# Antibody side chains against an OmpA-like domain

The target was an OmpA-like domain-containing protein from Weeksellaceae.

Target sequence: MPPLKDQWYNFDNVNFKMGSTNQLEAGSAEQVANLVAILKAYPDAKIKIGGYTDKTGDAAVNKEISQKRADFIKGELAKAGVGAQVVSAEGYGSEFAKVPAEASDEERAADRKMAVRFTK

Starting antibody Fv, with heavy chain (HC) and light chain (LC) each numbered sequentially: VH: QVQLVQSGAEVKKPGASVKLSCKASGFTSKRDGISWVRQAPGQGLEWMGEILPYYGSANYAQKFQGRVTITADTSTSTAYMELSSLRSEDTAVYYCARDNGGSGGFPESGDASYIDSWGQGTLVTVSS VL: DIQMTQSPSSLSASVGDKVTITCHASQGIYEALAWYQQKPGKAPKPLIYAADNLASGVPSRFSGGGSGADYTLTISSLQPEDFATYYCQQSINNRLTFGQGTKVEIK

Co-folded model of the target and the binder:
């Protein structure tokens, strides 16, 4: 296994249905289960969870939605018994989005994600 | 490493406009930005605005909103900054600067954007 | 826009001194902070990105740190070539605001 420290993973397949903070798109439950399996295999590993939106919509609403999504994933990990390995869950809203709001939905998708970074 | 080469010095009268150019060695990512940053004599760095050349989308510091226009021509890898209604306090060195755009991941993992290249600067003197 | 305040605005130091410069943001910026060095008549050069990562070619005597709204640049043993003005800069929301600068002068 490559070292996990200071690595991060983009969970492109862990997506929420449009506007949802607690409804995952198809396939996303499997990616959460894969993360659980990794955390169980490496009980000393710690992670941060980050939520990101594109530039569309209100910045404060985007911050809140992304925070709720990060908290939801943390909650799912806690239900699976690995919650102690989560150092933080933070929503960044659109603060790191680069693609302009006027661009196509396909281009903006690059800024919409949930990400996990292994810290220690 | 992106190289940035700017147009030559300008002398202008108050009320005029100036348009500066900045030729980059290339735009390699959709996330690449070209910022314009000025520095008046003896003063600090002042961000004026940025364009993302792939998208043609620019945003401006509030202080310069309405007076500055930033554009880019991706076919020539050149960005432009035009400042209108010049005043003597606009006398400064104007830099173009490449913002590498980061990868959009966790900032503390080194994915945050930063300016990794600066042009040589262009002196604009505004005097009556 | 996010306001960036550096401290001190200037300092005098000798070769070999440890120098610490601070940068305060008007809100948390998630370590999306860079430091630049500028010598008179020259364009700035990147030193630190993402709060604590050294830019290419920067000597290890430079280090960065901090989190939230408060950040530092440290030069562990000042060298003759380090007398310059230093700027911090944040980059969230695609807006790049600079601190006012800190001039490090020879004593």
């Amino acid at each position: 296994m490559p070292p996990l420290k200071d690595q991060w993973y983009n969970f492109d397949n862990v997506n929420f249905k449009m506007g949802s903070t607690n409804q995952l798109e198809a396939g996303s439950a499997e990616q959460v289960a894969n993360l659980v399996a990794i955390l169980k295999a490496y009980p000393d590993a710690k992670i941060k969870i980050g939520g990101y939106t594109d530039k569309t919509g209100d910045a404060a609403v985007n911050k809140e939605i992304s925070q709720k999504r990060a908290d939801f994933i943390k909650g799912e990990l806690a239900k699976a018994g690995v919650g102690a390995q989560v150092v933080s869950a933070e929503g960044y809203g659109s603060e790191f989005a680069k693609v302009p709001a006027e661009a196509s939905d396909e281009e903006r998708a690059a800024d919409r994600k949930m990400a996990v970074r292994f810290t220690k | 490493q992106v190289q940035l080469v700017q147009s030559g010095a300008e002398v202008k009268k108050p009320g005029a406009s100036v348009k500066l150019s900045c030729k980059a060695s290339g735009f390699t990512s959709k996330r690449d930005g070209i910022s314009w940053v000025r520095q008046a004599p003896g003063q600090g760095l002042e961000w004026m605005g940025e364009i993302l050349p792939y998208y043609g989308s620019a945003n401006y510091a509030q202080k310069f909103q309405g007076r500055v226009t930033i554009t880019a021509d991706t076919s020539t890898s050149t960005a432009y900054m035009e400042l209108s209604s010049l005043r003597s306090e606009d006398t400064a060195v104007y830099y173009c600067a490449r913002d590498n755009g980061g990868s959009g991941g966790f900032p503390e993992s080194g994915d945050a954007s930063y300016i990794d290249s600066w042009g040589q600067g262009t002196l604009v003197t505004v005097s009556s | 826009d996010i306001q960036m305040t550096q401290s001190p605005s200037s300092l005098s130091a000798s070769v070999g001194d440890k120098v610490t410069i601070t940068c305060h943001a008007s809100q948390g910026i998630y370590e999306a902070l860079a430091w630049y060095q500028q010598k008179p008549g020259k364009a700035p050069k990147p030193l630190i990105y993402a709060a604590d990562n050294l830019a290419s070619g920067v000597p290890s005597r430079f280090s960065g740190g901090g989190s939230g709204a408060d950040y530092t640049l440290t030069i562990s043993s000042l060298q003759p070539e380090d007398f310059a003005t230093y700027y911090c800069q944040q980059s969230i929301n695609n807006r790049l605001t600079f601190g006012q600068g800190t001039k490090v002068e020879i004593k």

All structures and outcomes here were computed, so statements about binding describe the quality of a predicted interface that no experiment has checked.

## LC CDR3 and the target loop

Step 1 combined LC N93I with LC N94G, and predicted affinity fell. LC N93 had rested against target E95 and shared a backbone-to-backbone hydrogen bond with it, while LC N94 had hydrogen-bonded to target K98 and the backbone of target A97. The variant could not be placed on the target reliably, so its contacts were unknown. Losing the polar asparagines or loosening the loop with glycine may have hurt, but neither swap was isolated. The starting design remained the incumbent, the best design so far and the basis for the next step.

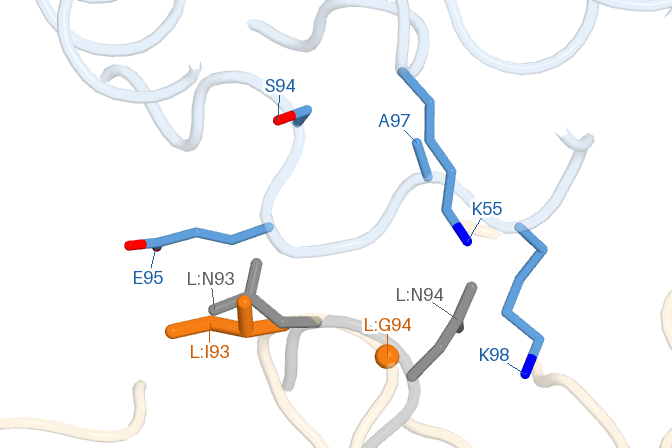
LC N93I and LC N94G are shown near target E95, A97 and K98, with old side chains in gray, new ones in orange and target residues in blue. Here and below, any dashes link polar atoms that lie close in one sampled model; the text goes by what most predictions agree on, which may be fewer bonds.

## HC CDR2 and CDR3

Step 2, HC S57K, left predicted affinity about the same. Like the serine, the lysine lay against target P100, and it also reached target E102 to form a salt bridge. An exposed charge pair may barely repay the cost of shedding water and ordering a long side chain. The swap was not kept.

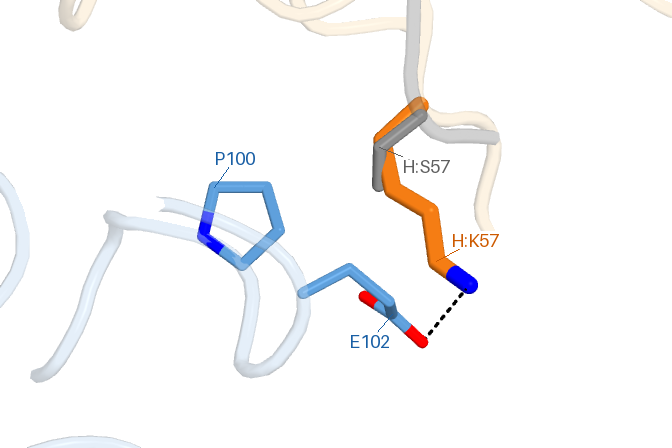
HC S57K is shown beside target P100 and E102.

In step 3, HC G104E made little difference to predicted affinity. The glycine backbone had hydrogen-bonded to target K113, whereas the glutamate found no stable partner. Nearby, HC F106 lost touch with target K48, I49 and G50 and met target N10 instead. The loop seemed able to absorb this rearrangement, and the incumbent stood.

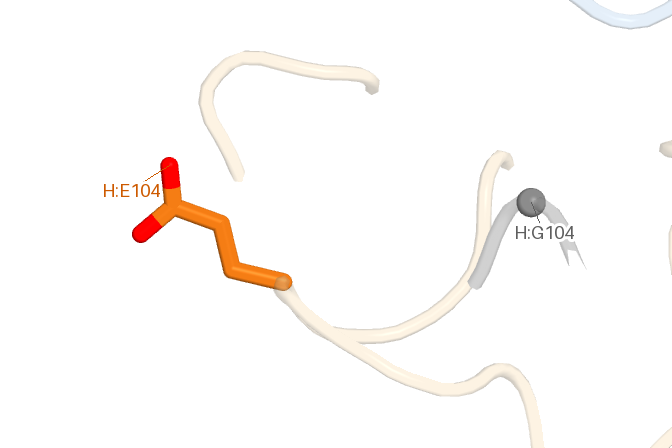
HC G104E is shown with the old binder overlaid on the new pose and no target residue near enough to draw.

## The light chain around target E95

Step 4 paired LC Q27R with LC I92V, and predicted affinity rose. The glutamine had only grazed target E95, but the longer, positively charged arginine formed a salt bridge with it. The valine preserved the isoleucine's contact with target F96 and added one with target E95, against which LC Y30 now also packed. A closer fit around this glutamate plausibly explained the gain, although the credit could not be divided between the swaps. Both were carried forward in the new incumbent.

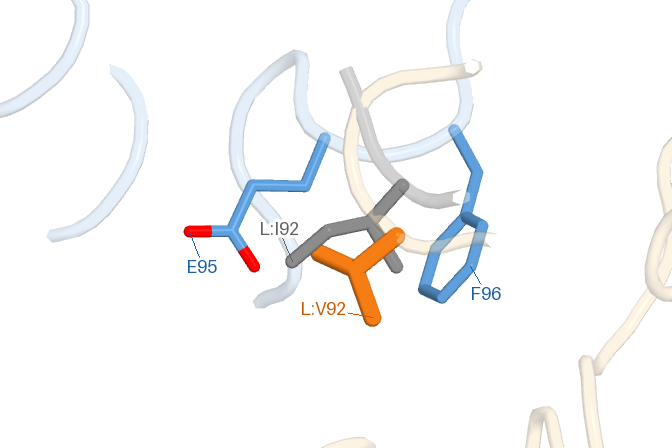
LC I92V is shown with target E95 and F96.

## The target stretch from E90 to E102

Step 5 tried HC S57K on the new incumbent, and predicted affinity held roughly level. The contact with target P100 survived, and the salt bridge to target E102 appeared again. In both backgrounds, then, an attractive-looking charge pair brought no clear benefit, and the serine stayed.

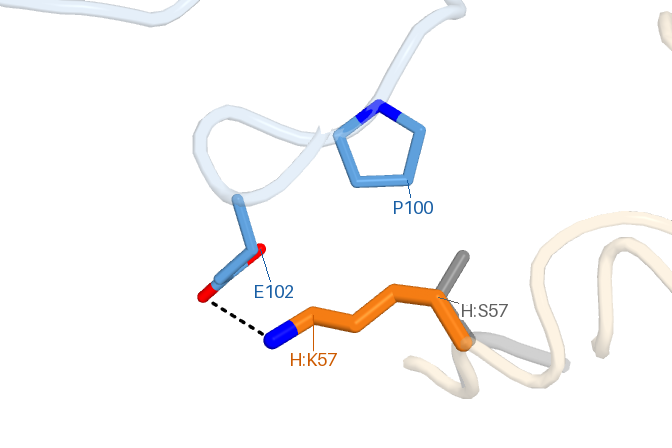
Target P100 and E102 are drawn next to HC S57K.

With LC N93S and LC N94K in step 6, predicted affinity fell. Neither new residue held a lasting contact, so the asparagines' hydrogen bonds to target E95, A97 and K98 were gone. A hydrogen bond from HC Y54 to target E107 and a salt bridge from LC D52 to target K120 appeared but did not compensate. Together with step 1, this suggested that at least one of the asparagines helped seat the loop, and both were retained.

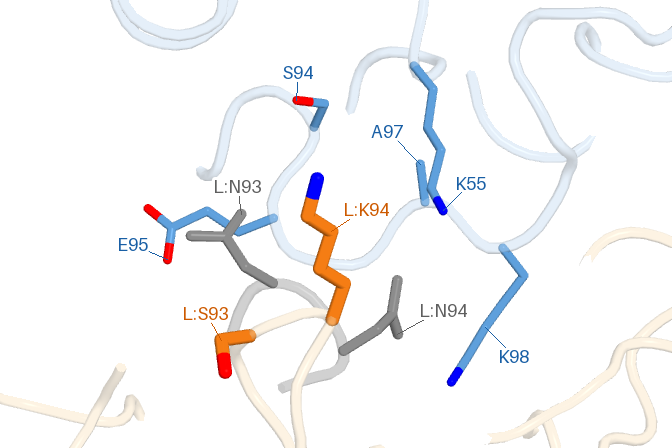
LC N93S and LC N94K are shown near target S94, E95, A97 and K98.

Step 7 introduced HC E108S and LC Y30R, which together lowered predicted affinity. HC E108 had lain against target K48 and R117, forming a salt bridge with the lysine, while the serine only brushed the arginine. LC Y30 had hydrogen-bonded to target K63 and E95 and packed against target E90, Y92, E95 and F96. Its replacement kept the aromatic neighbors and formed salt bridges with target E90 and E95, but brought a positive charge close to target K63. Either swap could have caused the fall, and both were dropped.

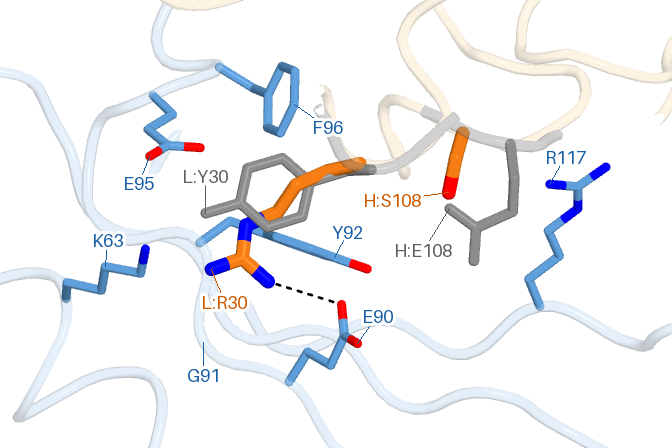
LC Y30R and HC E108S are shown with target K63, E90, Y92, E95, F96 and R117.

## HC CDR3 on the target sheet

Step 8 made the swap HC F106G, and predicted affinity barely moved. The phenylalanine had covered a broad patch formed by target W8, K48, I49, G50, Y52, A115, V116 and R117. Glycine merely skimmed target Y52 and F96, and LC N94 lost its hold on target K98. New salt bridges from HC K30 to target E107 and from HC E50 to target K98 may have offset this, but the contacts did not fully explain why the ring was dispensable. The incumbent was unchanged.

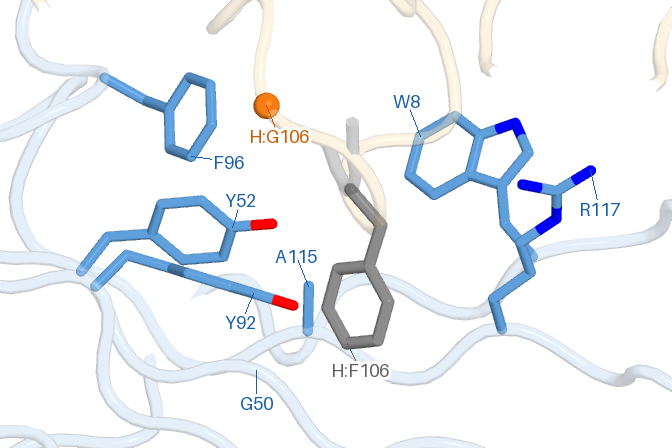
HC F106G is shown among target W8, G50, Y52, F96, A115 and R117.

Step 9, HC F106W, also left predicted affinity about where it was. Tryptophan kept the contacts with target W8, I49, G50, A115 and R117 but gave up target K48, Y52 and V116. Since neither removing nor enlarging the ring mattered much, extensive contact was a poor guide to this side chain's importance. Phenylalanine stayed.

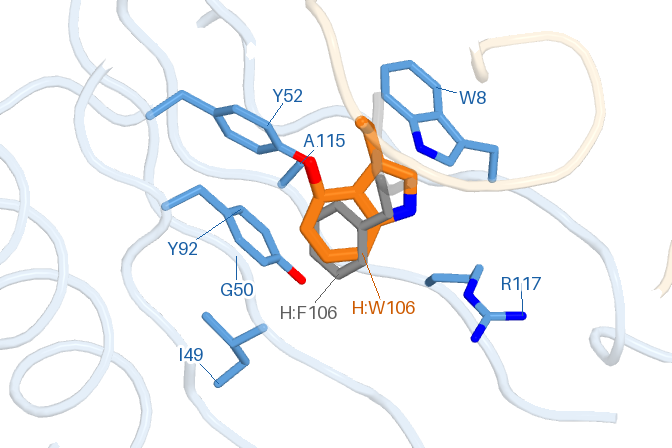
HC F106W is shown against target W8, I49, G50, A115 and R117.

## Packing near target K98 and F96

After HC L52F in step 10, predicted affinity fell. Leucine and phenylalanine both leaned on target K98, so the contacts offered no explanation. Possibly the smaller aliphatic side chain fitted the lysine's hydrocarbon stem better than a rigid ring did. The leucine was kept.

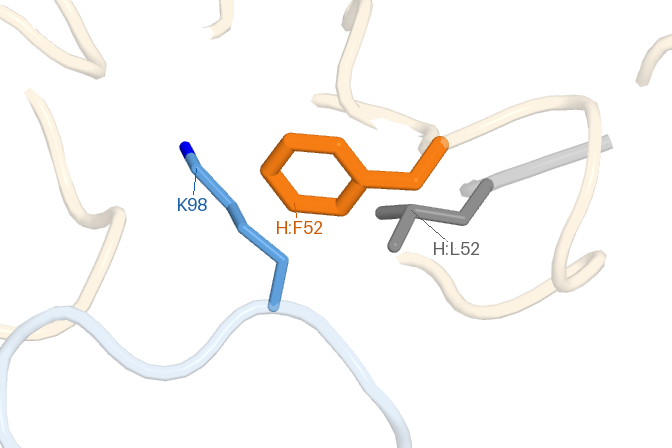
HC L52F is shown alongside target K98.

Step 11 tested LC Y30I, and predicted affinity dropped. Isoleucine still touched target Y92 and F96, but lost the hydrogen bonds to target K63 and E95 and the packing against target E90 and E95. Several HC contacts also rearranged. Hydrophobic bulk alone seemed insufficient for a patch that mixed aromatic and charged residues, and the swap was discarded.

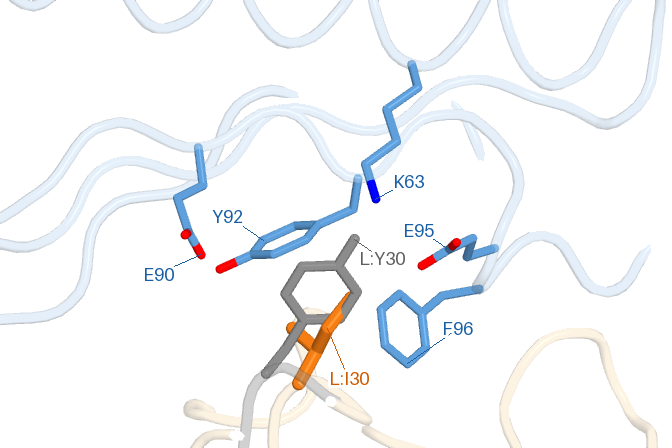
LC Y30I is shown with target K63, E90, Y92, E95 and F96.

## Charged residues on the target strands

Step 12 was HC E108D, and predicted affinity rose sharply. In the incumbent, the glutamate had touched target K48 and R117 but formed a salt bridge only with the lysine. Aspartate, with the same charge on a side chain one methylene shorter, bridged to both. HC D111 also gained a hydrogen bond to target W8, while HC R31 lost its salt bridge to target D111 and LC N94 stopped packing against target K98.

The shorter acid may have held its charge more firmly between the basic residues and let the loop settle. Glutamate had reached both in the starting design, however, so geometry probably mattered beyond the pairing itself. This variant became the incumbent.

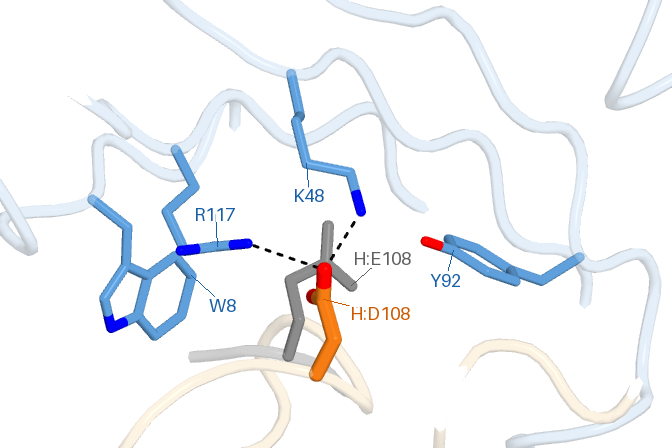
HC E108D is shown with target W8, K48, Y92 and R117.

LC Y30K, in step 13, brought a steep fall in predicted affinity. Lysine lay against target E90, Y92 and F96 and added a salt bridge to target E90, but the tyrosine's hydrogen bond and packing with target E95 vanished. Among other shifts, HC F106 lost target K48, I49 and R117. Read with the arginine and isoleucine variants, this suggested that neither positive charge nor aliphatic bulk could replace a ring tipped with a hydroxyl. The incumbent kept its tyrosine.

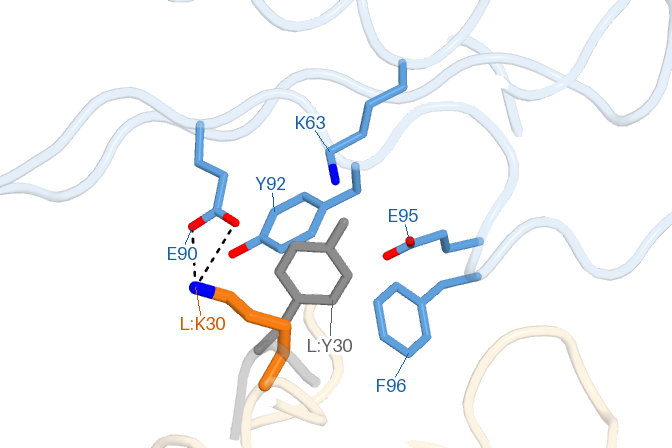
Target K63, E90, Y92, E95 and F96 are drawn around LC Y30K.

## The heavy chain near target Y52 and K113

Step 14 joined HC G104F with HC D108S, and predicted affinity fell a long way. Phenylalanine packed against target Y52 and K113 but lacked the glycine's backbone hydrogen bond to that lysine. Serine traded the salt bridges to target K48 and R117 for a backbone hydrogen bond to the arginine, and HC D111 lost its bond to target W8. Step 12 made the missing aspartate a reasonable suspect, although the added ring could have contributed. Neither swap was kept.

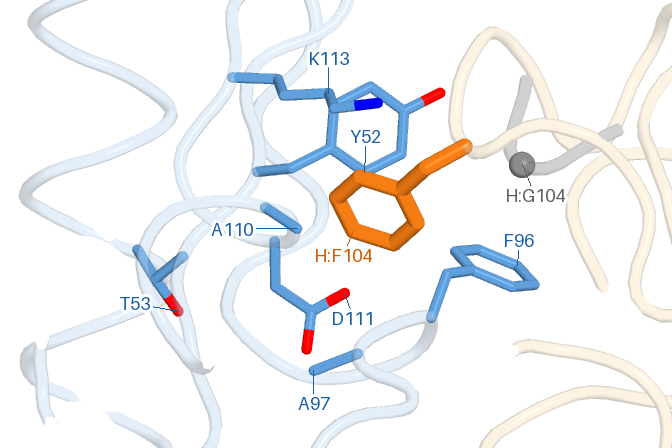
HC G104F is shown near target Y52, F96, A110 and K113.

In step 15, HC G105R sharply lowered predicted affinity. Glycine had made only glancing contact with target W8 and Y52, and arginine did no more with target N10 and K113. The binder's pose shifted, however, and HC F106 came away from target K48, I49 and G50. Glycine may have mattered for its small size or the backbone shapes it allowed, and it was retained.

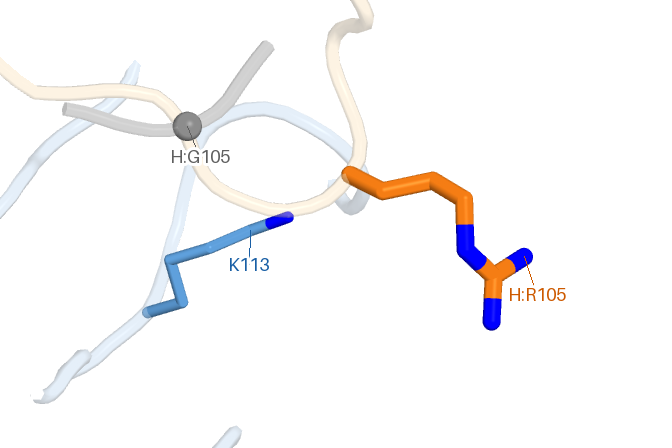
HC G105R is shown near target K113, with the old binder superimposed on the new pose.

Step 16 combined HC L52Y and HC G104K, and predicted affinity fell. Tyrosine stayed against target K98 and added a hydrogen bond to it, while lysine kept the backbone bond to target K113 and also touched target A110. These added contacts did not explain the decline. A poorly tolerated ring at HC position 52 would agree with step 10, but the swaps were not separated, and both were set aside.

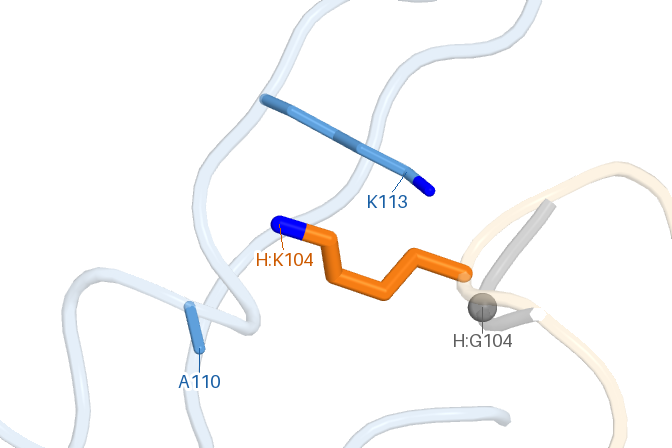
HC G104K is shown beside target A110 and K113.

With HC P107V in step 17, predicted affinity went down. Proline had rested on target Y92 and F96, whereas valine reached only the latter. Gains elsewhere, including a salt bridge from LC E31 to target K48, did not make up the difference. Proline probably offered both a fit against the aromatic rings and a restraint on the loop, and the incumbent stood.

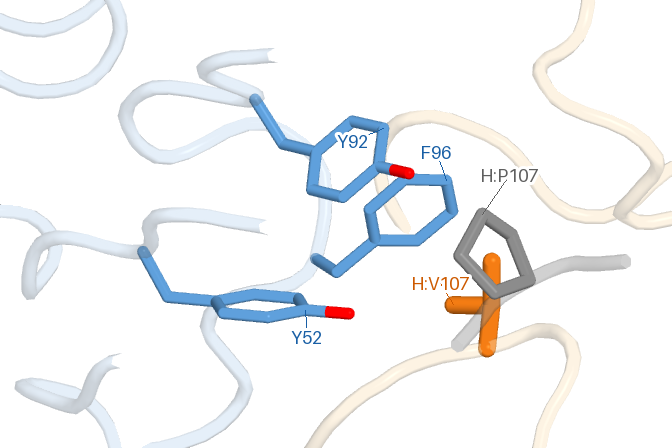
HC P107V is shown with target Y52, Y92 and F96.

## The whole interface

The best design overall was the incumbent from step 12, carrying LC Q27R, LC I92V and HC E108D. Its predicted affinity was far above that of the starting design, and its interface was modelled with confidence.

Final sequence: VH: QVQLVQSGAEVKKPGASVKLSCKASGFTSKRDGISWVRQAPGQGLEWMGEILPYYGSANYAQKFQGRVTITADTSTSTAYMELSSLRSEDTAVYYCARDNGGSGGFPDSGDASYIDSWGQGTLVTVSS VL: DIQMTQSPSSLSASVGDKVTITCHASRGIYEALAWYQQKPGKAPKPLIYAADNLASGVPSRFSGGGSGADYTLTISSLQPEDFATYYCQQSVNNRLTFGQGTKVEIK

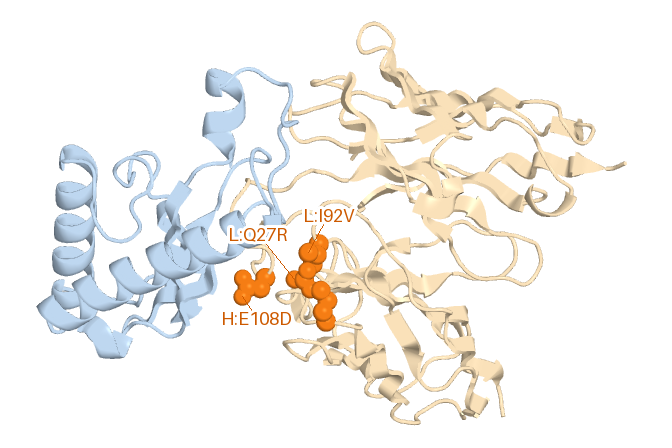
The final complex is shown with the target in pale blue, the binder in pale orange and the side chains that differ from the start as orange spheres.

The predictions most clearly favored a short acid, aspartate, at HC position 108 to meet target K48 and R117. Around target E95 and F96, they favored tyrosine at LC position 30, along with LC R27 and LC V92, which were tested only together. They also favored keeping the pair LC N93 and LC N94 for hydrogen bonds to the target loop, the aliphatic HC L52 against target K98, and HC G105 and HC P107, probably in part for loop shape.

The swaps to avoid, by these predictions, were an aromatic ring at HC position 52, a large basic residue at HC position 105, valine at HC position 107, and basic or aliphatic replacements for LC Y30. Serine at HC position 108 was also suspect, although it was never tested alone. Reaching for target E102 or resizing HC F106 brought no predicted gain.